# Nanobody design against a Bacillaceae antibiotic biosynthesis monooxygenase

Target, antibiotic biosynthesis monooxygenase: MITINAIIKAKQGQEQALFEEMKKAVEPSQSEEGCMEYTLHRSLDDEGTFVFYETWKDETALKAHIESDHYQAYRKATADLTDSRTVHKLQKV

Starting nanobody (numbered sequentially, not by an antibody scheme): DVQLQASGGGSVQAGGSLRLSCVASQNVSSFLIIGWYRQVPGSQRERVALIFRDVTDYAGSVEGRFTISRDNAKNSIYLQMNNLKPEDSAVYYCRAEGFNIYWGQGTQVTVSS

Folding the sequences together gives this model.
Amino acid sequence: MITINAIIKAKQGQEQALFEEMKKAVEPSQSEEGCMEYTLHRSLDDEGTFVFYETWKDETALKAHIESDHYQAYRKATADLTDSRTVHKLQKV
Amino acid sequence: DVQLQASGGGSVQAGGSLRLSCVASQNVSSFLIIGWYRQVPGSQRERVALIFRDVTDYAGSVEGRFTISRDNAKNSIYLQMNNLKPEDSAVYYCRAEGFNIYWGQGTQVTVSS
Repeated sequence: MITINAIIKAKQGQEQALFEEMKKAVEPSQSEEGCMEYTLHRSLDDEGTFVFYETWKDETALKAHIESDHYQAYRKATADLTDSRTVHKLQKV
Repeated sequence: DVQLQASGGGSVQAGGSLRLSCVASQNVSSFLIIGWYRQVPGSQRERVALIFRDVTDYAGSVEGRFTISRDNAKNSIYLQMNNLKPEDSAVYYCRAEGFNIYWGQGTQVTVSS
């Protein structure tokens, strides 16, 4: 079981656009066989910071997600909207 | 951590050419998106050219004049800039995206009329 925290900060002025594109990835990702959780969070302290909180069954499920059409579409659509991405790949202890 | 080292900037007259290089500290084939951005003082960085998988995408202002390419054996990406114009003057940054976004330190391009 693999936990992902993807912390994504919008370029100045692109906060709403980034949010809208990230929202599009939620439902398709939740529908993947190996997806145990996939939720979008908005920072209460920073208008332009968003977080995907994800749980995947195993590495095979995570790889299938990264290779999916909806993941790649979301990454392409957000490339020009995103100032930074910080992703933590975690194991529950 | 990924390090990106950009080089190849300089001064050139309008109509001239330059080739930018960016060397990555890891295999460039491992990134989902690689590309070049540029910035003039007082503005945000703007996209110049990207490679997404095997598909290239160019800003309209440079299409037909600039070519992005990569050499996986050298862990490098390149920007060939032809028919340069004064408005192409900027600091050019390479950018690589996997799980994280990585930026190079930029290289200055100056085009004089």

All structures and binding outcomes described here came from computation, not from experiment.

## Trial 1: p.Ile101Tyr

The CDR3 change p.Ile101Tyr was predicted to weaken binding sharply. Ile101 had rested against the target's strand residues Ser84 and Arg85, whereas the variant could not be placed reliably. A tyrosine ring may have been too bulky there.

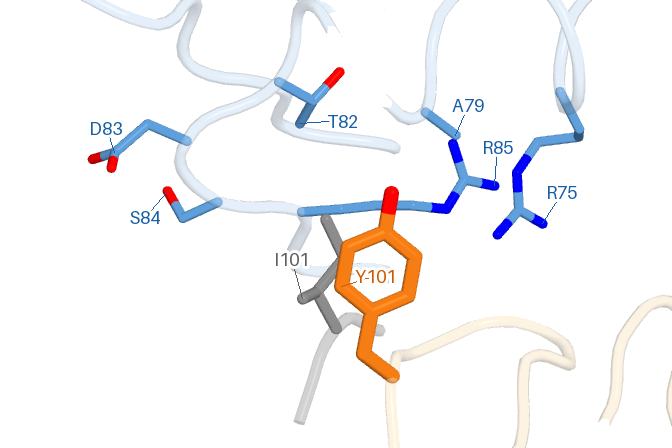
p.Ile101Tyr near target Ser84 and Arg85, with the old side chain gray, the new one orange and target residues blue. In every panel, a dashed line is a polar contact in that particular model; only those that persist from model to model count as bonds in the text.

## Trial 2: p.Leu32Ile, p.Phe52Asn and p.Arg53Gln

Combining p.Leu32Ile in CDR1 with p.Phe52Asn and p.Arg53Gln in CDR2 gave a predicted loss. The original residues had lined a target helix: Leu32 against Arg75, Phe52 against Gln72 and Lys76, and Arg53 hydrogen-bonded to Gln72. No dependable binding mode emerged, and no single change could be blamed.

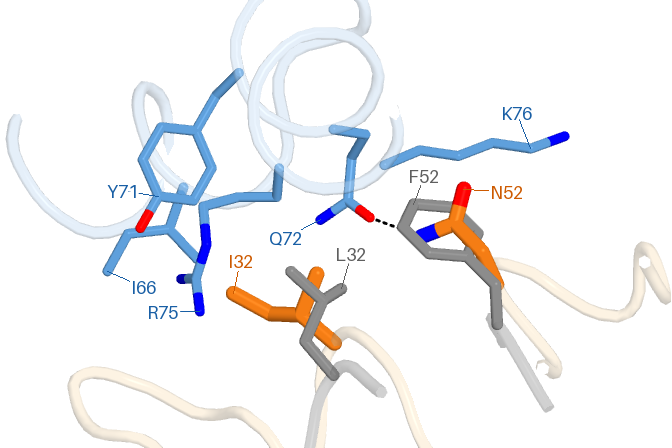
p.Leu32Ile and p.Phe52Asn with target Gln72, Arg75 and Lys76.

## Trial 3: p.Leu32Glu

With p.Leu32Glu, the nanobody was predicted to bind far worse, and its placement became uncertain. Glutamate might seem a natural partner for target Arg75, but binder Glu97 already paired with that residue. Leucine's nonpolar contact was probably more useful than a second acid.

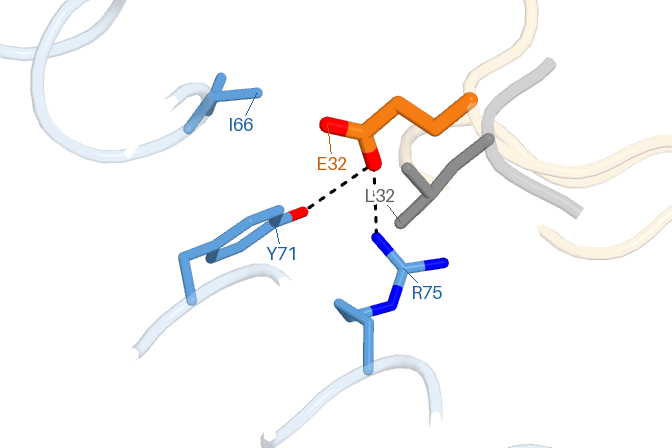
p.Leu32Glu with target Ile66, Tyr71 and Arg75.

## Trial 4: p.Asn100Arg

In CDR3, p.Asn100Arg was predicted to destabilize the complex severely. Asn100 had hydrogen-bonded to the backbone of target Val87, and no trustworthy structure was obtained with arginine. The long, charged side chain presumably could not replace that close polar contact.

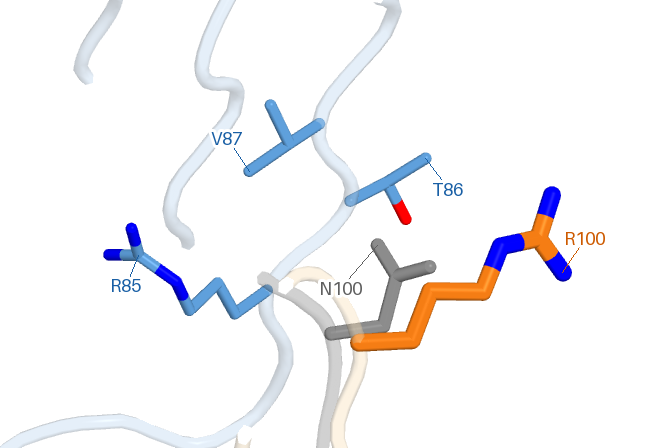
p.Asn100Arg with target Arg85, Thr86 and Val87.

## Trial 5: p.Leu32Trp

A predicted loss followed p.Leu32Trp, leaving the binding mode unresolved. Tryptophan can stack on arginine, but the space that leucine filled beside target Arg75 may not have suited so large a ring.

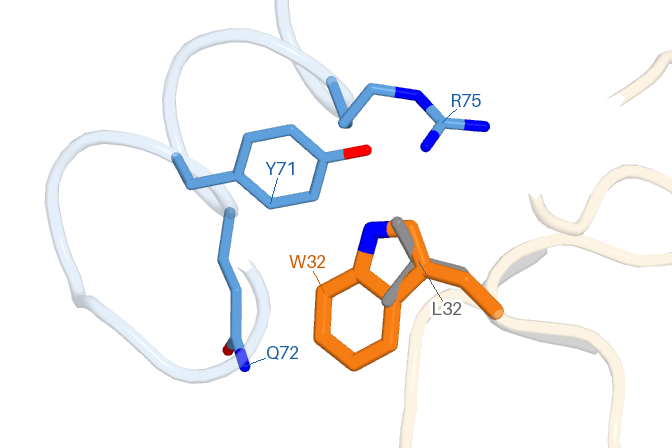
p.Leu32Trp with target Tyr71, Gln72 and Arg75.

## Trial 6: p.Phe99Ile

The CDR3 change p.Phe99Ile was predicted to weaken binding greatly. Phe99 had covered target Ile66 and Val87 while its backbone hydrogen-bonded to target Arg85. Isoleucine kept the hydrophobic character but gave no reliable complex, suggesting that shape also mattered.

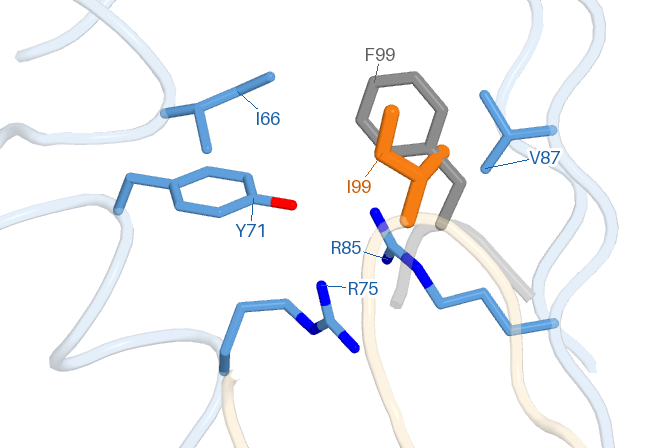
p.Phe99Ile with target Ile66, Arg85 and Val87.

## Trial 7: p.Phe99Leu

The p.Phe99Leu variant was predicted to bind better and became the parent sequence. Leu99 preserved the contacts with target Ile66, Val87 and Arg85, and the backbone of framework Arg45 gained a hydrogen bond to target Lys11. Like phenylalanine, leucine branches one carbon farther from the backbone than isoleucine, which may explain why it fitted this patch. Its own contacts did not explain its advantage over phenylalanine.

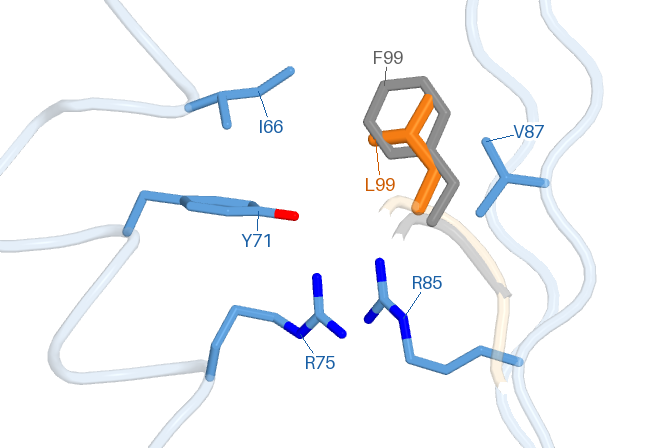
p.Phe99Leu with target Ile66, Arg85 and Val87.

## Trial 8: p.Ile101Asp

Introducing p.Ile101Asp produced a large predicted loss. In the parent sequence, Ile101 touched target Thr82, Ser84 and Arg85 and shared a backbone-to-backbone hydrogen bond with Arg85. The variant had no dependable placement, perhaps because burying a charge against the strand was costly even near an arginine.

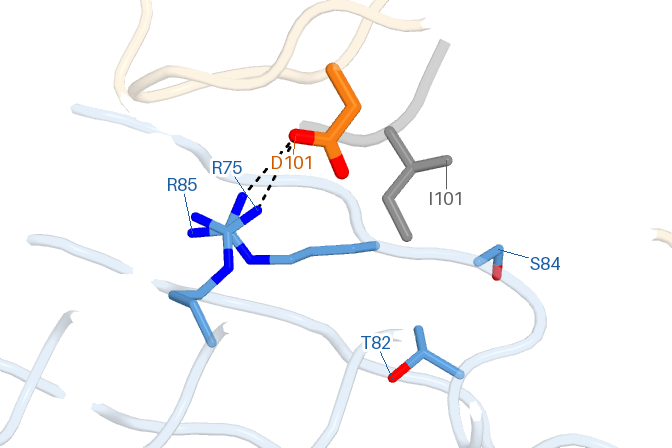
p.Ile101Asp with target Thr82, Ser84 and Arg85.

## Trial 9: p.Asn100Asp

The change p.Asn100Asp was predicted to destabilize the complex markedly, and no clear binding mode remained. Aspartate matches asparagine in size but lacks its hydrogen-bond donor. Along with the arginine result, this suggested that the backbone of target Val87 favored a short, neutral amide.

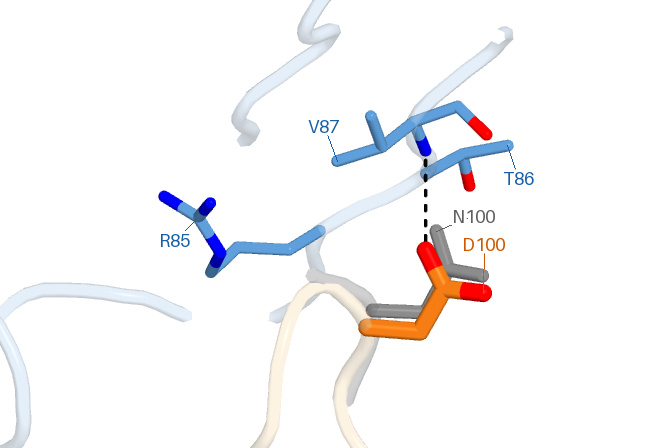
p.Asn100Asp with target Arg85, Thr86 and Val87.

## Trial 10: p.Phe52Leu

On its own, p.Phe52Leu was predicted to weaken binding. Leu52 still lay against target Gln72 and Lys76, and binder Leu32 even added a contact with target Tyr71. The contacts therefore offered no explanation, although a flat ring may cover those long side chains better.

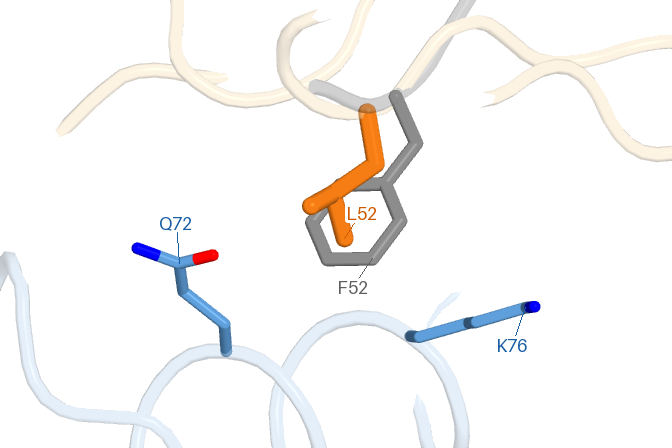
p.Phe52Leu with target Gln72 and Lys76.

## Trial 11: p.Phe52Leu, p.Leu99Ser and p.Ile101Lys

A variant carrying p.Phe52Leu, p.Leu99Ser and p.Ile101Lys was predicted to bind much worse and could not be positioned with confidence. Serine offered little to cover target Ile66 and Val87, and lysine brought positive charge near target Arg85. Either could have compounded the cost already seen for Leu52.

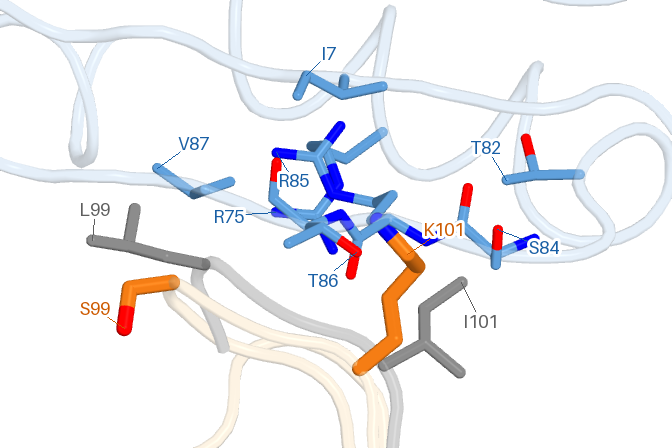
p.Ile101Lys and p.Leu99Ser, overlaid on the parent's pose, with target Ser84, Arg85 and Val87.

## Trial 12: p.Leu32Val, p.Asn100Asp and p.Ile101Val

Together, p.Leu32Val, p.Asn100Asp and p.Ile101Val caused a steep predicted loss, with no reliable structure. The valines shortened side chains that had touched target Arg75 and the Ser84 strand. Since Asp100 alone had been very unfavorable, little could be learned about them.

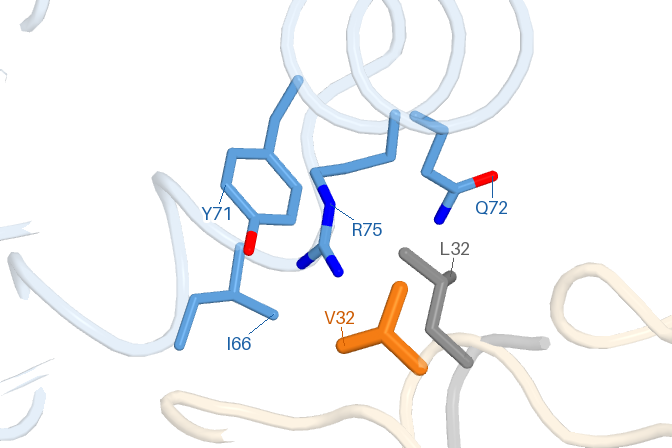
p.Leu32Val with target Tyr71, Gln72 and Arg75.

## Trial 13: p.Glu97Ser, p.Gly98Tyr and p.Ile101Leu

The CDR3 changes p.Glu97Ser, p.Gly98Tyr and p.Ile101Leu were predicted to weaken binding. Previously, Glu97 had formed a salt bridge with target Arg75, and the Gly98 backbone had hydrogen-bonded to the same residue. The variant adopted a different pose, with Leu101 against target Ser31 and Glu33, Ser97 grazing Glu33, and Tyr98 grazing Glu33 and Lys57. Losing the hold on Arg75 may have contributed to the move.

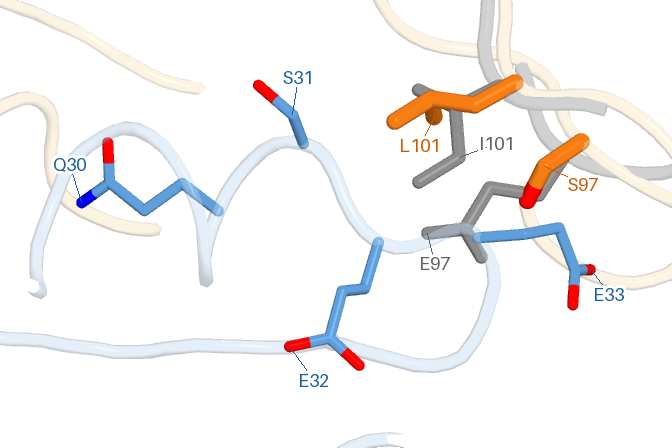
p.Ile101Leu and p.Glu97Ser with target Ser31 and Glu33, the old binder overlaid on the new pose.

## Trial 14: p.Ile101Thr

A large predicted gain came from p.Ile101Thr, which was carried into the parent sequence. Thr101 gave up packing against target Thr82 and Arg85 but kept the Ser84 contact and the backbone pairing with Arg85, and it added a second hydrogen bond to the Arg85 backbone. Threonine is branched like isoleucine, and its small size and neutral hydroxyl probably suited the strand's exposed backbone.

Elsewhere, binder Ile33, Phe52 and Glu97 picked up contacts with target Ala79, Arg75 and Arg85, respectively. Binder Arg45 lost its bond to target Lys11, and Phe52 left target Gln72.

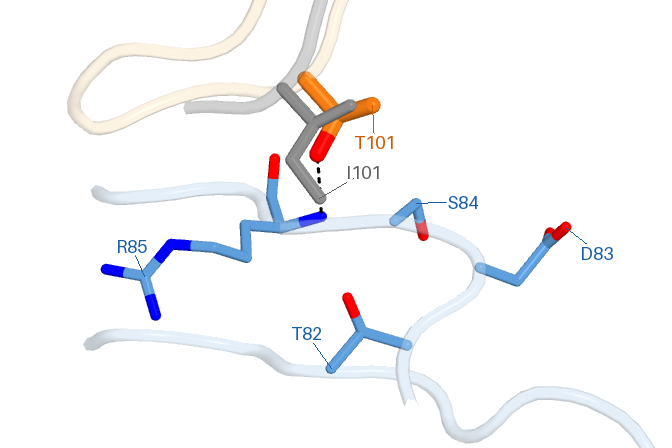
p.Ile101Thr with target Thr82, Asp83, Ser84 and Arg85.

## Trial 15: p.Glu97Leu, p.Gly98Arg and p.Leu99Tyr

The combination of p.Glu97Leu, p.Gly98Arg and p.Leu99Tyr was predicted to destabilize the complex strongly and yielded no credible placement. It removed the acid paired with target Arg75, added a positive charge nearby, and put a larger, more polar residue by target Val87. These effects could not be separated.

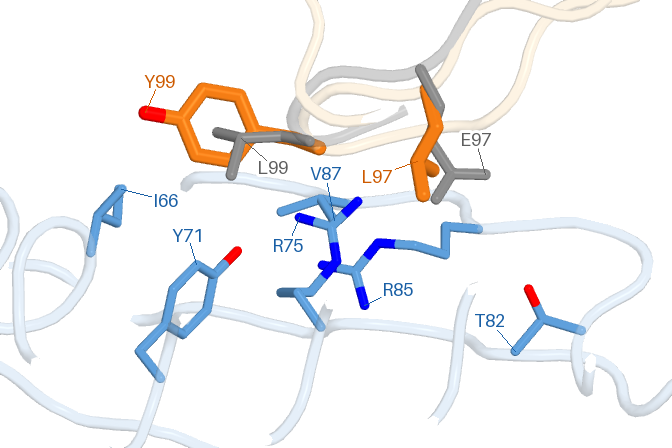
p.Leu99Tyr and p.Glu97Leu, overlaid on the parent's pose, with target Arg75, Arg85 and Val87.

## Trial 16: p.Arg53Lys, p.Val55Asp and p.Gly98Asp

Jointly, p.Arg53Lys, p.Val55Asp and p.Gly98Asp were predicted to strengthen binding, and all three entered the parent sequence. In CDR2, Val55 had made no consistent contact, whereas Asp55 formed a salt bridge with target Lys76. Lys53 only brushed target Gln72, as Arg53 had by then, and Asp98 retained glycine's backbone hydrogen bond to target Arg75. Added negative charge plausibly complemented this basic helix, but no change was tested alone.

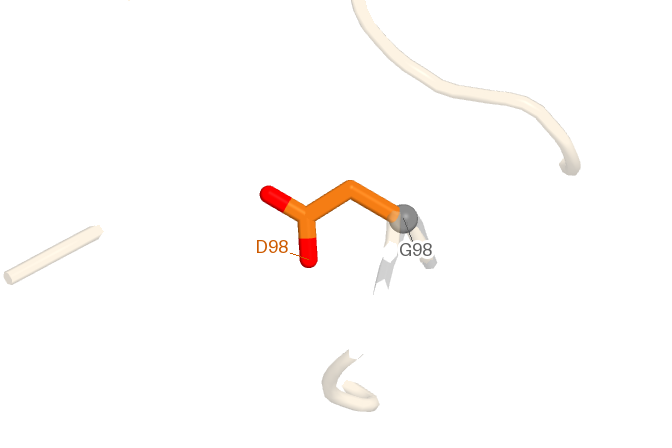
p.Gly98Asp, with no target residue near enough to be drawn.

## Trial 17: p.Phe52Met, p.Asp98Glu and p.Thr101Leu

With p.Phe52Met, p.Asp98Glu and p.Thr101Leu, the nanobody was predicted to bind worse. Met52 touched target Gln72 and Lys76 instead of Arg75 and Lys76, while Glu98 kept the backbone bond to Arg75. Leu101 lay against target Ser84 and Arg85 and preserved the backbone pairing, but lacked threonine's extra hydrogen bond.

Binder Arg95 gained a bond to the backbone of target Thr82. However, the Ile33 and Glu97 contacts with target Ala79 and Arg85 disappeared, as did a hydrogen bond from binder Tyr37 to target Asp80. The cost may have been shared among the changes.

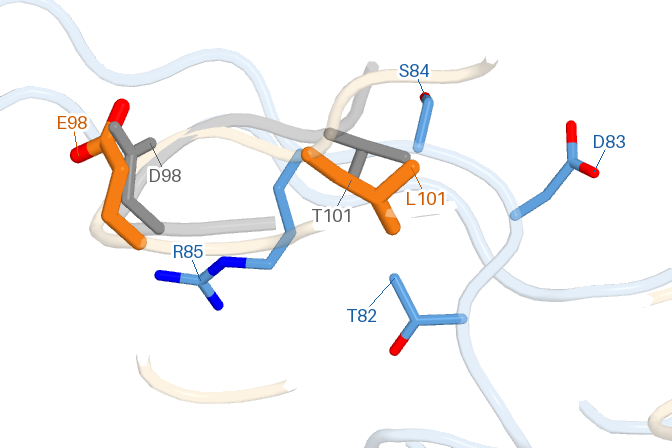
p.Thr101Leu and p.Asp98Glu with target Thr82, Ser84 and Arg85.

## Trial 18: p.Glu97Tyr

The single change p.Glu97Tyr was predicted to weaken binding drastically. Glu97 had formed a salt bridge with target Arg75 and leaned on target Arg85, and without it the complex could not be modelled reliably. A bulky, neutral ring was probably a poor substitute for an acid between two arginines.

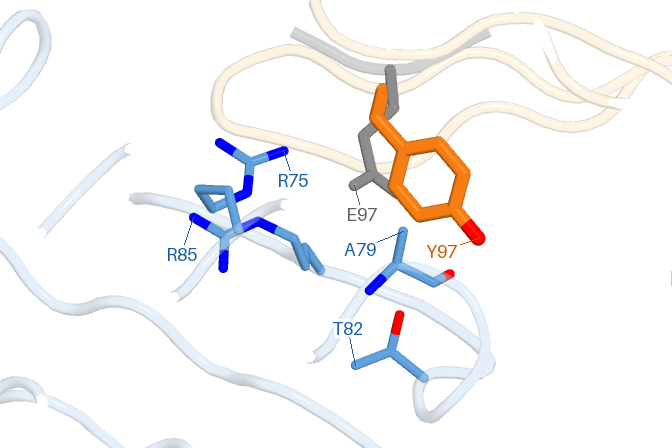
p.Glu97Tyr, overlaid on the parent's pose, with target Arg75 and Arg85.

## Final design

The best design came from trial 16 and carried p.Arg53Lys, p.Val55Asp, p.Gly98Asp, p.Phe99Leu and p.Ile101Thr. It was predicted to bind far better than the starting nanobody, with a confidently modelled interface.

Final sequence: DVQLQASGGGSVQAGGSLRLSCVASQNVSSFLIIGWYRQVPGSQRERVALIFKDDTDYAGSVEGRFTISRDNAKNSIYLQMNNLKPEDSAVYYCRAEDLNTYWGQGTQVTVSS

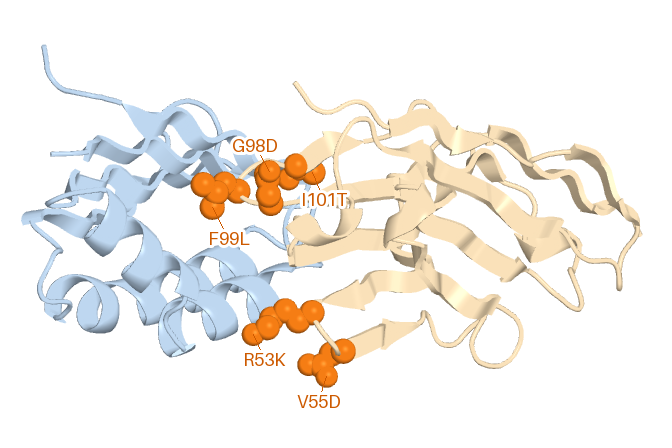
The final complex, with the target pale blue, the binder pale orange and side chains that differ from the start as orange spheres.

## What the predictions favored

Along the target's Ser84–Val87 strand, the predictions favored a closely fitted CDR3. This meant leucine at binder position 99 to cover target Ile66 and Val87, asparagine at 100 for the Val87 backbone, and threonine at 101 for the Arg85 backbone.

On the target helix, they favored acids and nonpolar packing: binder Glu97 paired with Arg75, Leu32 lay against Arg75, and Phe52 covered Arg75 and Lys76. Binder Asp55, paired with target Lys76, and Asp98 were supported only as part of a combination.

The final model also used framework residues that were never varied. Binder Tyr37 and Arg47 engaged target Asp80, Arg45 and Trp103 engaged target Asp83, and Gln44 bonded to target Gln12. In CDR3, the equally untested Arg95 bonded to the backbone of target Ala79.

The predictions disfavored replacing binder Glu97, a charge at 100, aspartate or tyrosine at 101, isoleucine at 99, leucine at 52, and glutamate or tryptophan at 32. A nearby target arginine was not enough to justify an acid, and similar side chains were often not interchangeable.